# Designing a minibinder against YigZ

An arginine, with tyrosines close by on the same strand, marks this site on YigZ, an IMPACT family protein from Bacillota. All structures and binding outcomes here are computer predictions, not measurements.

Target sequence, possibly a single domain: MARQESDKTVYTIKRNAQAEIVEKKSRFISFAIKAETEKDALSELFRIKSMYPDATHHTYAYTVNDNGVVYQRYSDDKEPSGTAGLPILDVLRNNNIENTLLVVVRYFGGTLLGTGGLVRAYSQSAKEAIRQSGLARRINCTVYKLDADYSVYEKLKRILEENTILEVVYGEQVSVRFAVEDLKAEEEIGRIYELVNNKCIIKRENNIYLEI

Starting binder: MKLPLIYEYDYNGNRFEPTPIADDGGVLLYFVYEPDDDDDEVYIFLVYKDGSPVLIIAPDEEAAEKVIERLKKEAA

Co-folded model of the target and the binder:
């Protein structure tokens, strides 16, 4: 059981990336790819396999948080058990990275690495792809809809912009959909009401994840 | 990790009945709850035919039920 420790930051990659290393004449080409679902991850894995059909191994791991359900998977793809997929998965787990597929394709170079060498090479290859991708925080947020008169909205504009604005609709009143980090939601909503002496209506809608 | 081998499994009184892995190459499906904790999280383990292990961590029982229903549909 993970000690979730509510202060543990969750990350995802900023951009898709790839890298390459060479160990004892073997080429390891790694890919870090954003995936919002298992289906996305497997689709991208298939695409990479199609691009490198002659590689000796197509190893991988992913961690995907899909609306609060976390899927973790890895594969050694005919490497010795525990020498590829698990080292790759550990890069994701040890750095608390979610919604990321890591693929490492290997072209065998004729020199054996041994099991310890394989573990280190796959880990190094996966880490390099992550380094190239960059990391962003993945934040649980609550979406709120605020309705207010135009004058009230002008007073709230700066506070609302401290959060992520999703939509603004200008009608007889101003309607704003905005996302507030879950840990700060009660405090932030309270600040809004207090600032305008309750001259707005705020309705909680749904939860989403934001990357910052 | 010690997981029971499950050929049939009920969940919340409407037990999930996965297709077990047999000697003829079926899929072995394991379901594990956190038996020693009052934690809401539900852990589901799968091993696909190619040997790939999957761990699914559902945040509560309702989410776990949805995952299990999907898995049962895919197994049918």
């Amino acid at each position: 059981m993970a000690r979730q420790e509510s202060d543990k930051t969750v990350y995802t990659i900023k951009r898709n990336a790839q890298a390459e290393i060479v160990e004892k004449k073997s080429r390891f080409i790694s890919f870090a790819i954003k995936a919002e679902t298992e289906k996305d991850a497997l689709s991208e894995l298939f695409r990479i396999k199609s691009m490198y059909p002659d590689a000796t191994h197509h190893t991988y791991a992913y961690t995907v948080n899909d609306n609060g359900v976390v899927y973790q998977r890895y594969s050694d793809d005919k490497e010795p058990s525990g020498t590829a997929g698990l080292p790759i998965l550990d890069v994701l787990r040890n750095n608390n990275i979610e919604n990321t597929l890591l693929v490492v394709v290997r072209y065998f170079g004729g020199t054996l690495l041994g099991t310890g060498g394989l573990v280190r090479a796959y880990s190094q290859s996966a880490k390099e792809a992550i380094r190239q991708s960059g990391l962003a925080r993945r934040i649980n947020c609550t979406v709120y809809k605020l309705d207010a008169d135009y004058s009230v909205y002008e007073k709230l504009k700066r506070i609302l912009e401290e959060n992520t604005i999703l939509e603004v609709v200008y009608g007889e009143q101003v309607s704003v959909r905005f996302a507030v980090e879950d840990l700060k939601a009660e405090e932030e909503i309270g600040r809004i009401y207090e600032l305008v002496n309750n001259k707005c209506i705020i309705k909680r809608e749904n939860n989403i994840y934001l990357e910052i | 990790m010690k997981l029971p081998l499950i050929y049939e499994y009920d969940y919340n009184g409407n037990r999930f009945e996965p297709t077990p892995i047999a000697d003829d190459g079926g899929v072995l499906l394991y379901f594990v709850y956190e038996p020693d904790d009052d934690d809401d999280e539900v852990y589901i383990f799968l091993v696909y035919k190619d040997g790939s292990p999957v761990l699914i961590i559902a945040p509560d029982e309702e989410a776990a039920e949805k995952v299990i229903e999907r898995l049962k549909k895919e197994a049918a």

The binder's sixth strand initially pairs with the target strand around Arg73. Each variant edits the parent, the best binder so far.

## Variant 1

Q: Is Pro53Glu positive, negative or null for predicted affinity?

A: Positive, most likely, and it becomes the parent. In the pairing strand, Pro53 only rests against target Tyr74. Glutamate keeps that packing and adds hydrogen bonding, including between backbones, probably because it has the amide hydrogen proline lacks. Binder Ser52 also gains a hydrogen bond to target Arg73, while binder Leu55 loses its packing on target Gln72.

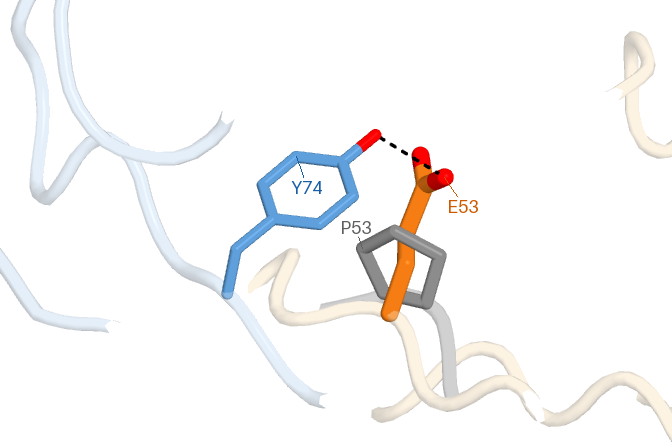
Pro53Glu beside Tyr74, with the old side chain gray, the new one orange and target residues blue. Here and below, any dashes link polar atoms that lie close in one sampled model; the text counts only contacts that most of the models share.

## Variant 2

Q: How should Leu3Phe + Glu53Asp + Ile56Val + Ala58Phe rank against the parent?

A: Far below it in predicted binding. The edits shorten strand residues that touch target Tyr74 and Tyr71, and add rings at positions 3 and 58, which had little target contact. No reliable pose emerges, so the cause is unclear.

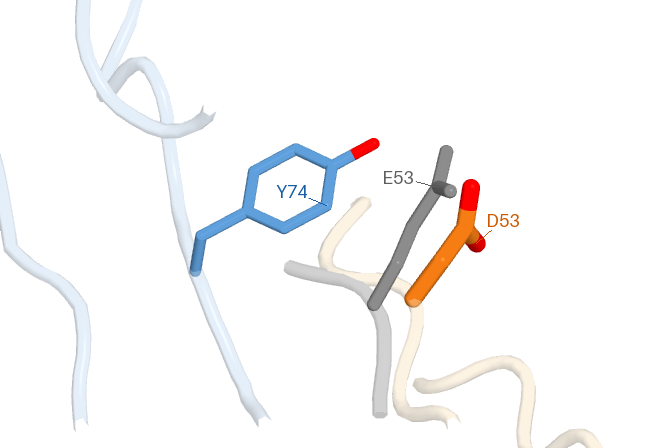
Glu53Asp beside target Tyr74.

## Variant 3

Q: Is Asp39Ser expected to bind more strongly than the parent, or more weakly?

A: Neither; it binds about equally, and the parent stays. This loop position makes no lasting target contact with or without its charge.

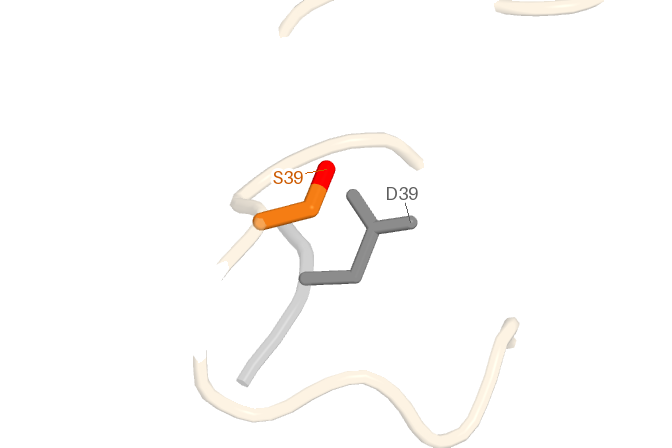
Asp39Ser, with no target residue close enough to draw.

## Variant 4

Q: Could Tyr11Phe + Gly26Glu + Asp36Gly + Ile57Thr weaken the interaction?

A: Unlikely; predicted binding stays similar, and the edits are not kept. The loop positions make no steady target contact before or after. Thr57 retains the backbone hydrogen bond to target Val70, which needs no particular side chain.

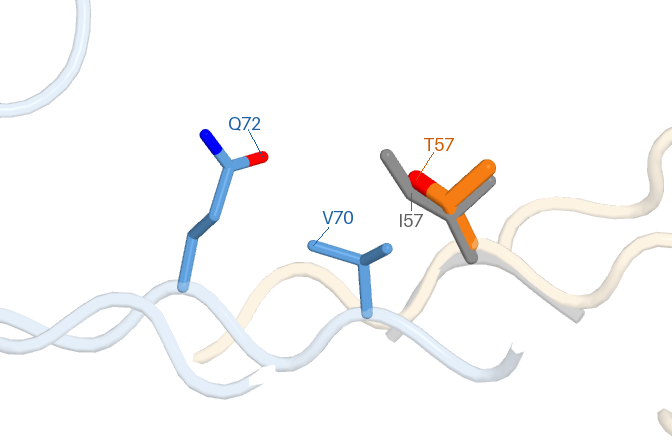
Ile57Thr near target Val70 and Gln72.

## Variant 5

Q: How does Lys2Asn + Leu3Tyr + Tyr48Asn + Arg70Gln rate for predicted affinity?

A: Null, most likely, so the parent stands. Gln70, in the binder's helix, gives up arginine's salt bridge with target Glu38 and hydrogen bond to target Tyr71. Asn48 only grazes target Arg73, where tyrosine packed, and positions 2 and 3 make no steady contact. The lost interactions appear dispensable in this combination.

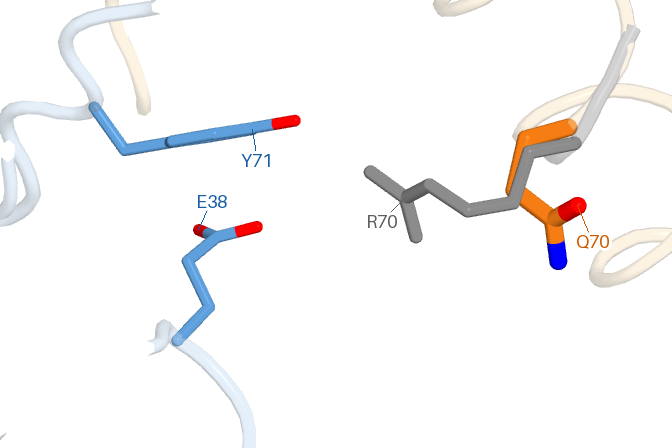
Arg70Gln near target Glu38 and Tyr71.

## Variant 6

Q: Where should Val54Trp rank against the parent?

A: Far below it in predicted binding. Val54 packs against target Arg73 from the pairing strand, and with tryptophan no convincing pose forms. The large ring system probably cannot fit between the partners.

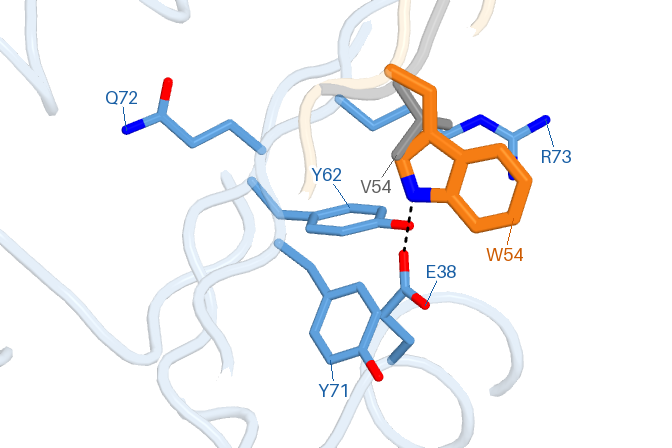
Val54Trp amid target Glu38, Tyr62, Tyr71, Gln72 and Arg73.

## Variant 7

Q: Is Ser52Gly + Glu53Tyr + Leu55Pro + Arg70Trp a stronger or weaker predicted binder?

A: A much weaker one, with no dependable pose. The replaced residues all hydrogen-bond to the target, at Arg73, Tyr74, Gln72 and Tyr71 respectively. Proline is a plausible culprit, since it cannot donate a backbone hydrogen bond to target Gln72, but it is not tested alone.

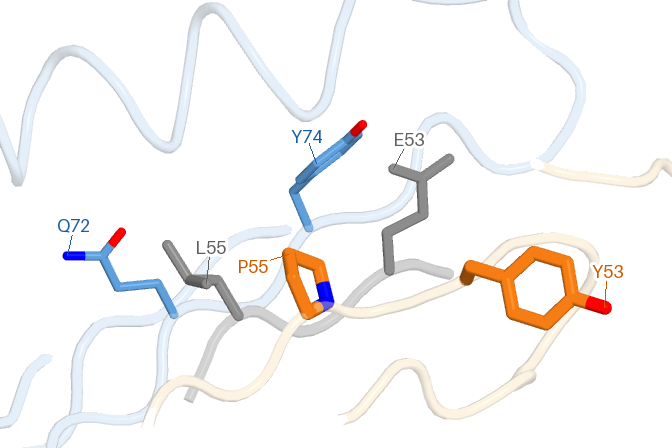
Glu53Tyr and Leu55Pro near target Gln72 and Tyr74, with the variant overlaid on the parent's pose.

## Variant 8

Q: Could Leu55Met + Val67Arg weaken the interaction?

A: Yes, it is predicted to weaken it greatly. The binder docks differently, with Met55 pairing with target Tyr74 instead of Gln72. Helix residue 67, formerly against target Val69, now packs on target Tyr71 and forms a salt bridge with target Glu38, but sits near the like-charged target Arg73. Repulsion and the altered pairing may both contribute.

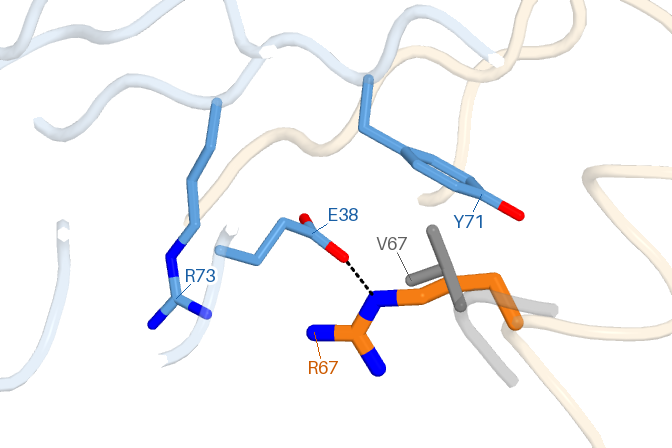
Val67Arg near target Glu38, Tyr71 and Arg73, with the parent overlaid on the new pose.

## Variant 9

Q: Is Met1Thr positive, negative or null for predicted affinity?

A: Null, most likely, and it is not kept. Neither terminal residue holds a target contact. A salt bridge appears between binder Glu41 and target Arg3, without evident benefit.

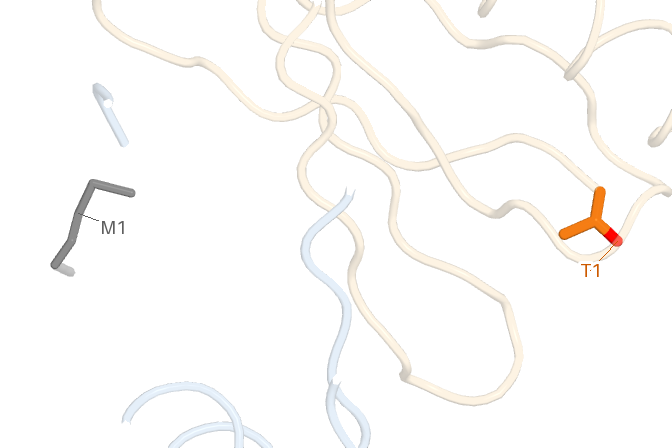
Met1Thr, with the parent overlaid on the new pose and no target residue close enough to draw.

## Variant 10

Q: How should Ser52Ala + Glu53Val + Leu55Phe + Pro59Met rank against the parent?

A: Far below it in predicted binding. Hydrogen bonds from positions 52, 53 and 55 to target Arg73, Tyr74 and Gln72 vanish in a different pose. Phe55 lies against target Val70 and Gln72, while residue 59 moves from target Gly68 and Val69 to Tyr74. This packing seems a poor substitute for the original strand pairing.

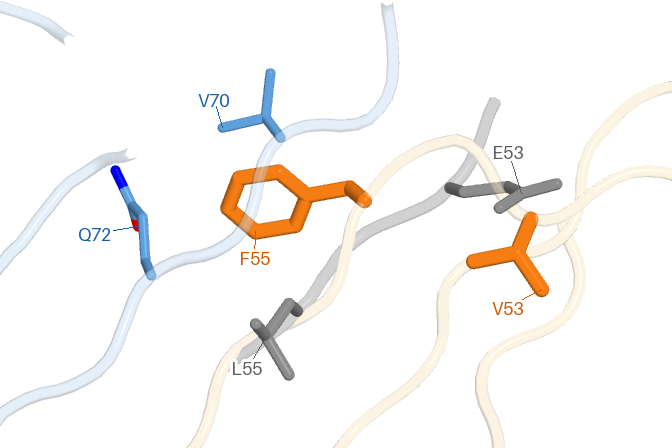
Leu55Phe and Glu53Val near target Val70 and Gln72, with the parent overlaid on the new pose.

## Variant 11

Q: Is Glu53Arg expected to be a stronger binder or a weaker one?

A: Neither; it is roughly equivalent, so glutamate stays. Arginine loses the additional hydrogen bond to target Tyr74 but preserves the backbone bond and packing. Tolerance of reversed charge suggests that the gain over proline comes mainly from the backbone.

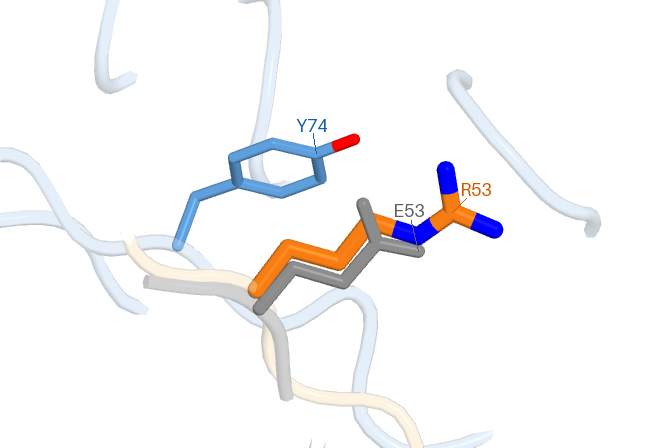
Glu53Arg beside target Tyr74.

## Variant 12

Q: Could Gly26Glu + Phe31Met + Val54Leu + Ile57Thr weaken the interaction?

A: Unlikely; it is predicted to strengthen it, and this becomes the parent. Leu54 keeps valine's packing on target Arg73 and also reaches target Tyr71, perhaps filling space without tryptophan's bulk. Thr57 still pairs with target Val70, and positions 26 and 31 make no steady target contact. Leucine is the likeliest contributor, though it is not isolated.

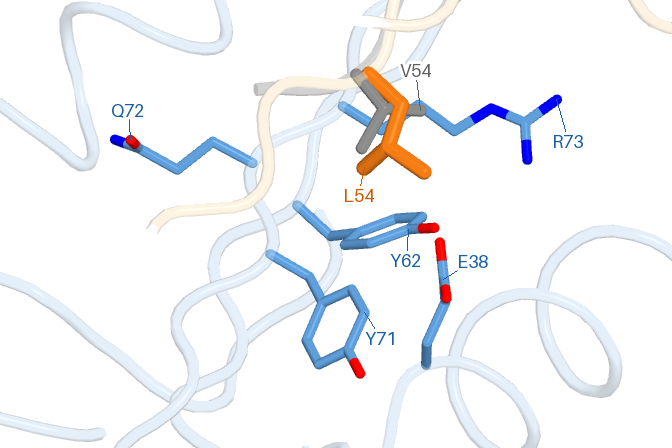
Val54Leu amid target Glu38, Tyr62, Tyr71, Gln72 and Arg73.

## Variant 13

Q: How does Tyr11Phe + Asn12Ala rate for predicted affinity?

A: Positive, most likely, and both edits carry forward. A binder loop that had no steady contact now sets Phe11 against target Gln72, Tyr74, Leu86 and Leu89, a largely nonpolar patch suited to a ring without a hydroxyl. Ala12 brushes target Arg93, and binder Asp39 gains a salt bridge with target Arg3. Phe11 made no such contacts in variant 4, so it may depend on Ala12 or other differences between these binders.

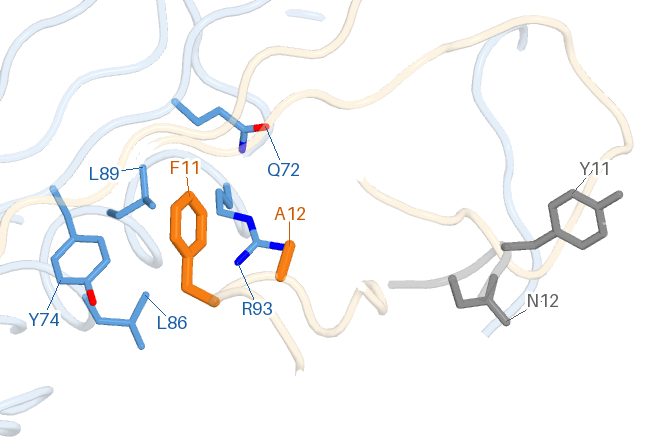
Tyr11Phe and Asn12Ala near target Gln72, Tyr74, Leu86, Leu89 and Arg93, with the parent overlaid on the new pose.

## Variant 14

Q: Where should Phe45Ile + Tyr48Phe rank against the parent?

A: Below it in predicted binding. Both edits lie in the fifth strand, where Phe48 still packs on target Arg73 and position 45 remains out of contact. Yet binder Phe11 loses target Gln72, Tyr74 and Leu86. An indirect effect on its loop is possible, but the contacts do not show how.

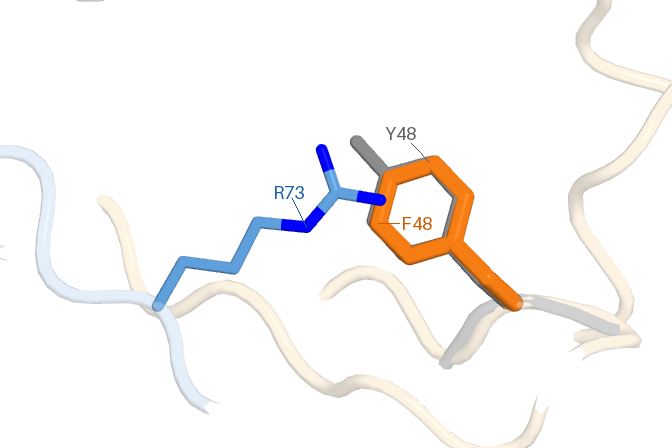
Tyr48Phe beside target Arg73.

## Variant 15

Q: Is Ala12Ser + Ser52Glu + Glu53Ala + Leu54Ser a stronger or weaker predicted binder?

A: A much weaker one. Glu52 gains a salt bridge with target Arg73 and a hydrogen bond to target Tyr60, and Ala53 keeps the backbone pairing. However, the pose shifts: Ser54 loses leucine's packing on target Tyr71 and Gln72, Ser12 leaves target Arg93, and binder Phe11 slips off most of its patch. The new polar contacts apparently cannot repay that lost packing.

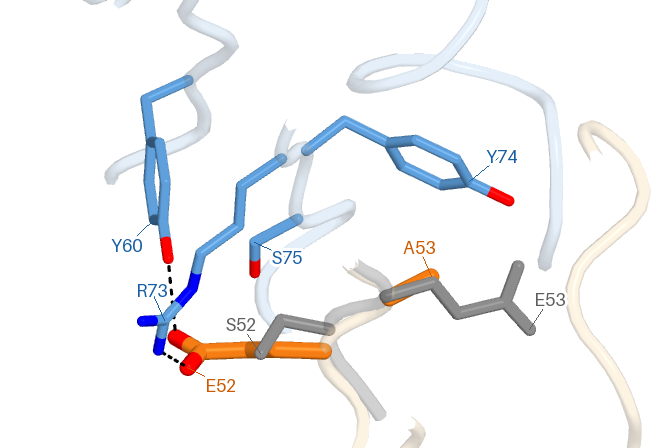
Ser52Glu and Glu53Ala near target Tyr60, Arg73, Tyr74 and Ser75.

## Variant 16

Q: Could Ala12Leu + Asp38Ser + Leu54Phe + Ile56Leu weaken the interaction?

A: Yes, severely by prediction, leaving no trustworthy pose. Positions 54 and 56 both pack on target Tyr71 in the parent, Ala12 grazes target Arg93, and Asp38 makes no steady contact. Phe54 may crowd the interface, as Trp54 seems to, but the other edits could share responsibility.

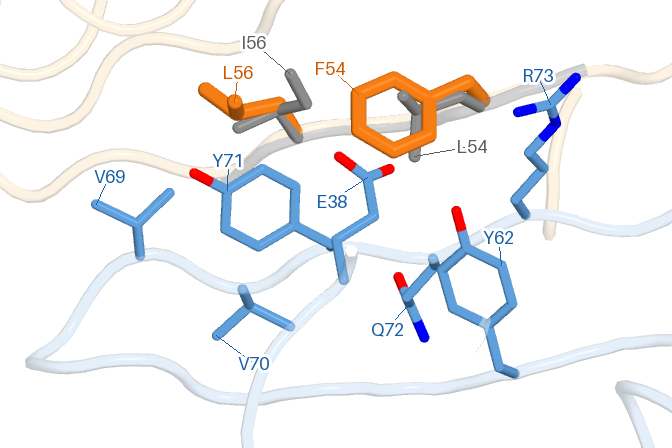
Leu54Phe and Ile56Leu amid target Glu38, Tyr62, Val69, Val70, Tyr71, Gln72 and Arg73.

## What this target wants

Variant 13 is the best overall, with a confidently modelled interface and far better predicted binding than the start. It carries Tyr11Phe + Asn12Ala + Gly26Glu + Phe31Met + Pro53Glu + Val54Leu + Ile57Thr.

Final binder: MKLPLIYEYDFAGNRFEPTPIADDGEVLLYMVYEPDDDDDEVYIFLVYKDGSELLITAPDEEAAEKVIERLKKEAA

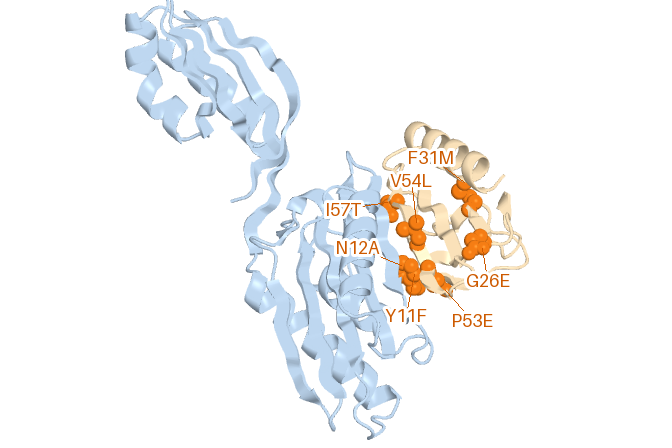
The final complex, with the target pale blue, the binder pale orange and side chains that differ from the start as orange spheres.

The predictions favor a binder strand whose positions 53, 55 and 57 pair through their backbones with target Tyr74, Gln72 and Val70. Position 53 accepts glutamate or arginine, and 57 accepts isoleucine or threonine. Every variant replacing Ser52, Leu55 or Ile56 fares badly, though always with other edits present.

They also favor a medium aliphatic side chain at binder position 54, against target Tyr71 and Arg73, and phenylalanine at 11, with alanine beside it, against target Tyr74, Leu86 and Leu89. They disfavor proline at 53, aromatic bulk at 54, and combinations that alter the strand pairing or dislodge Phe11, even when these bring a new salt bridge.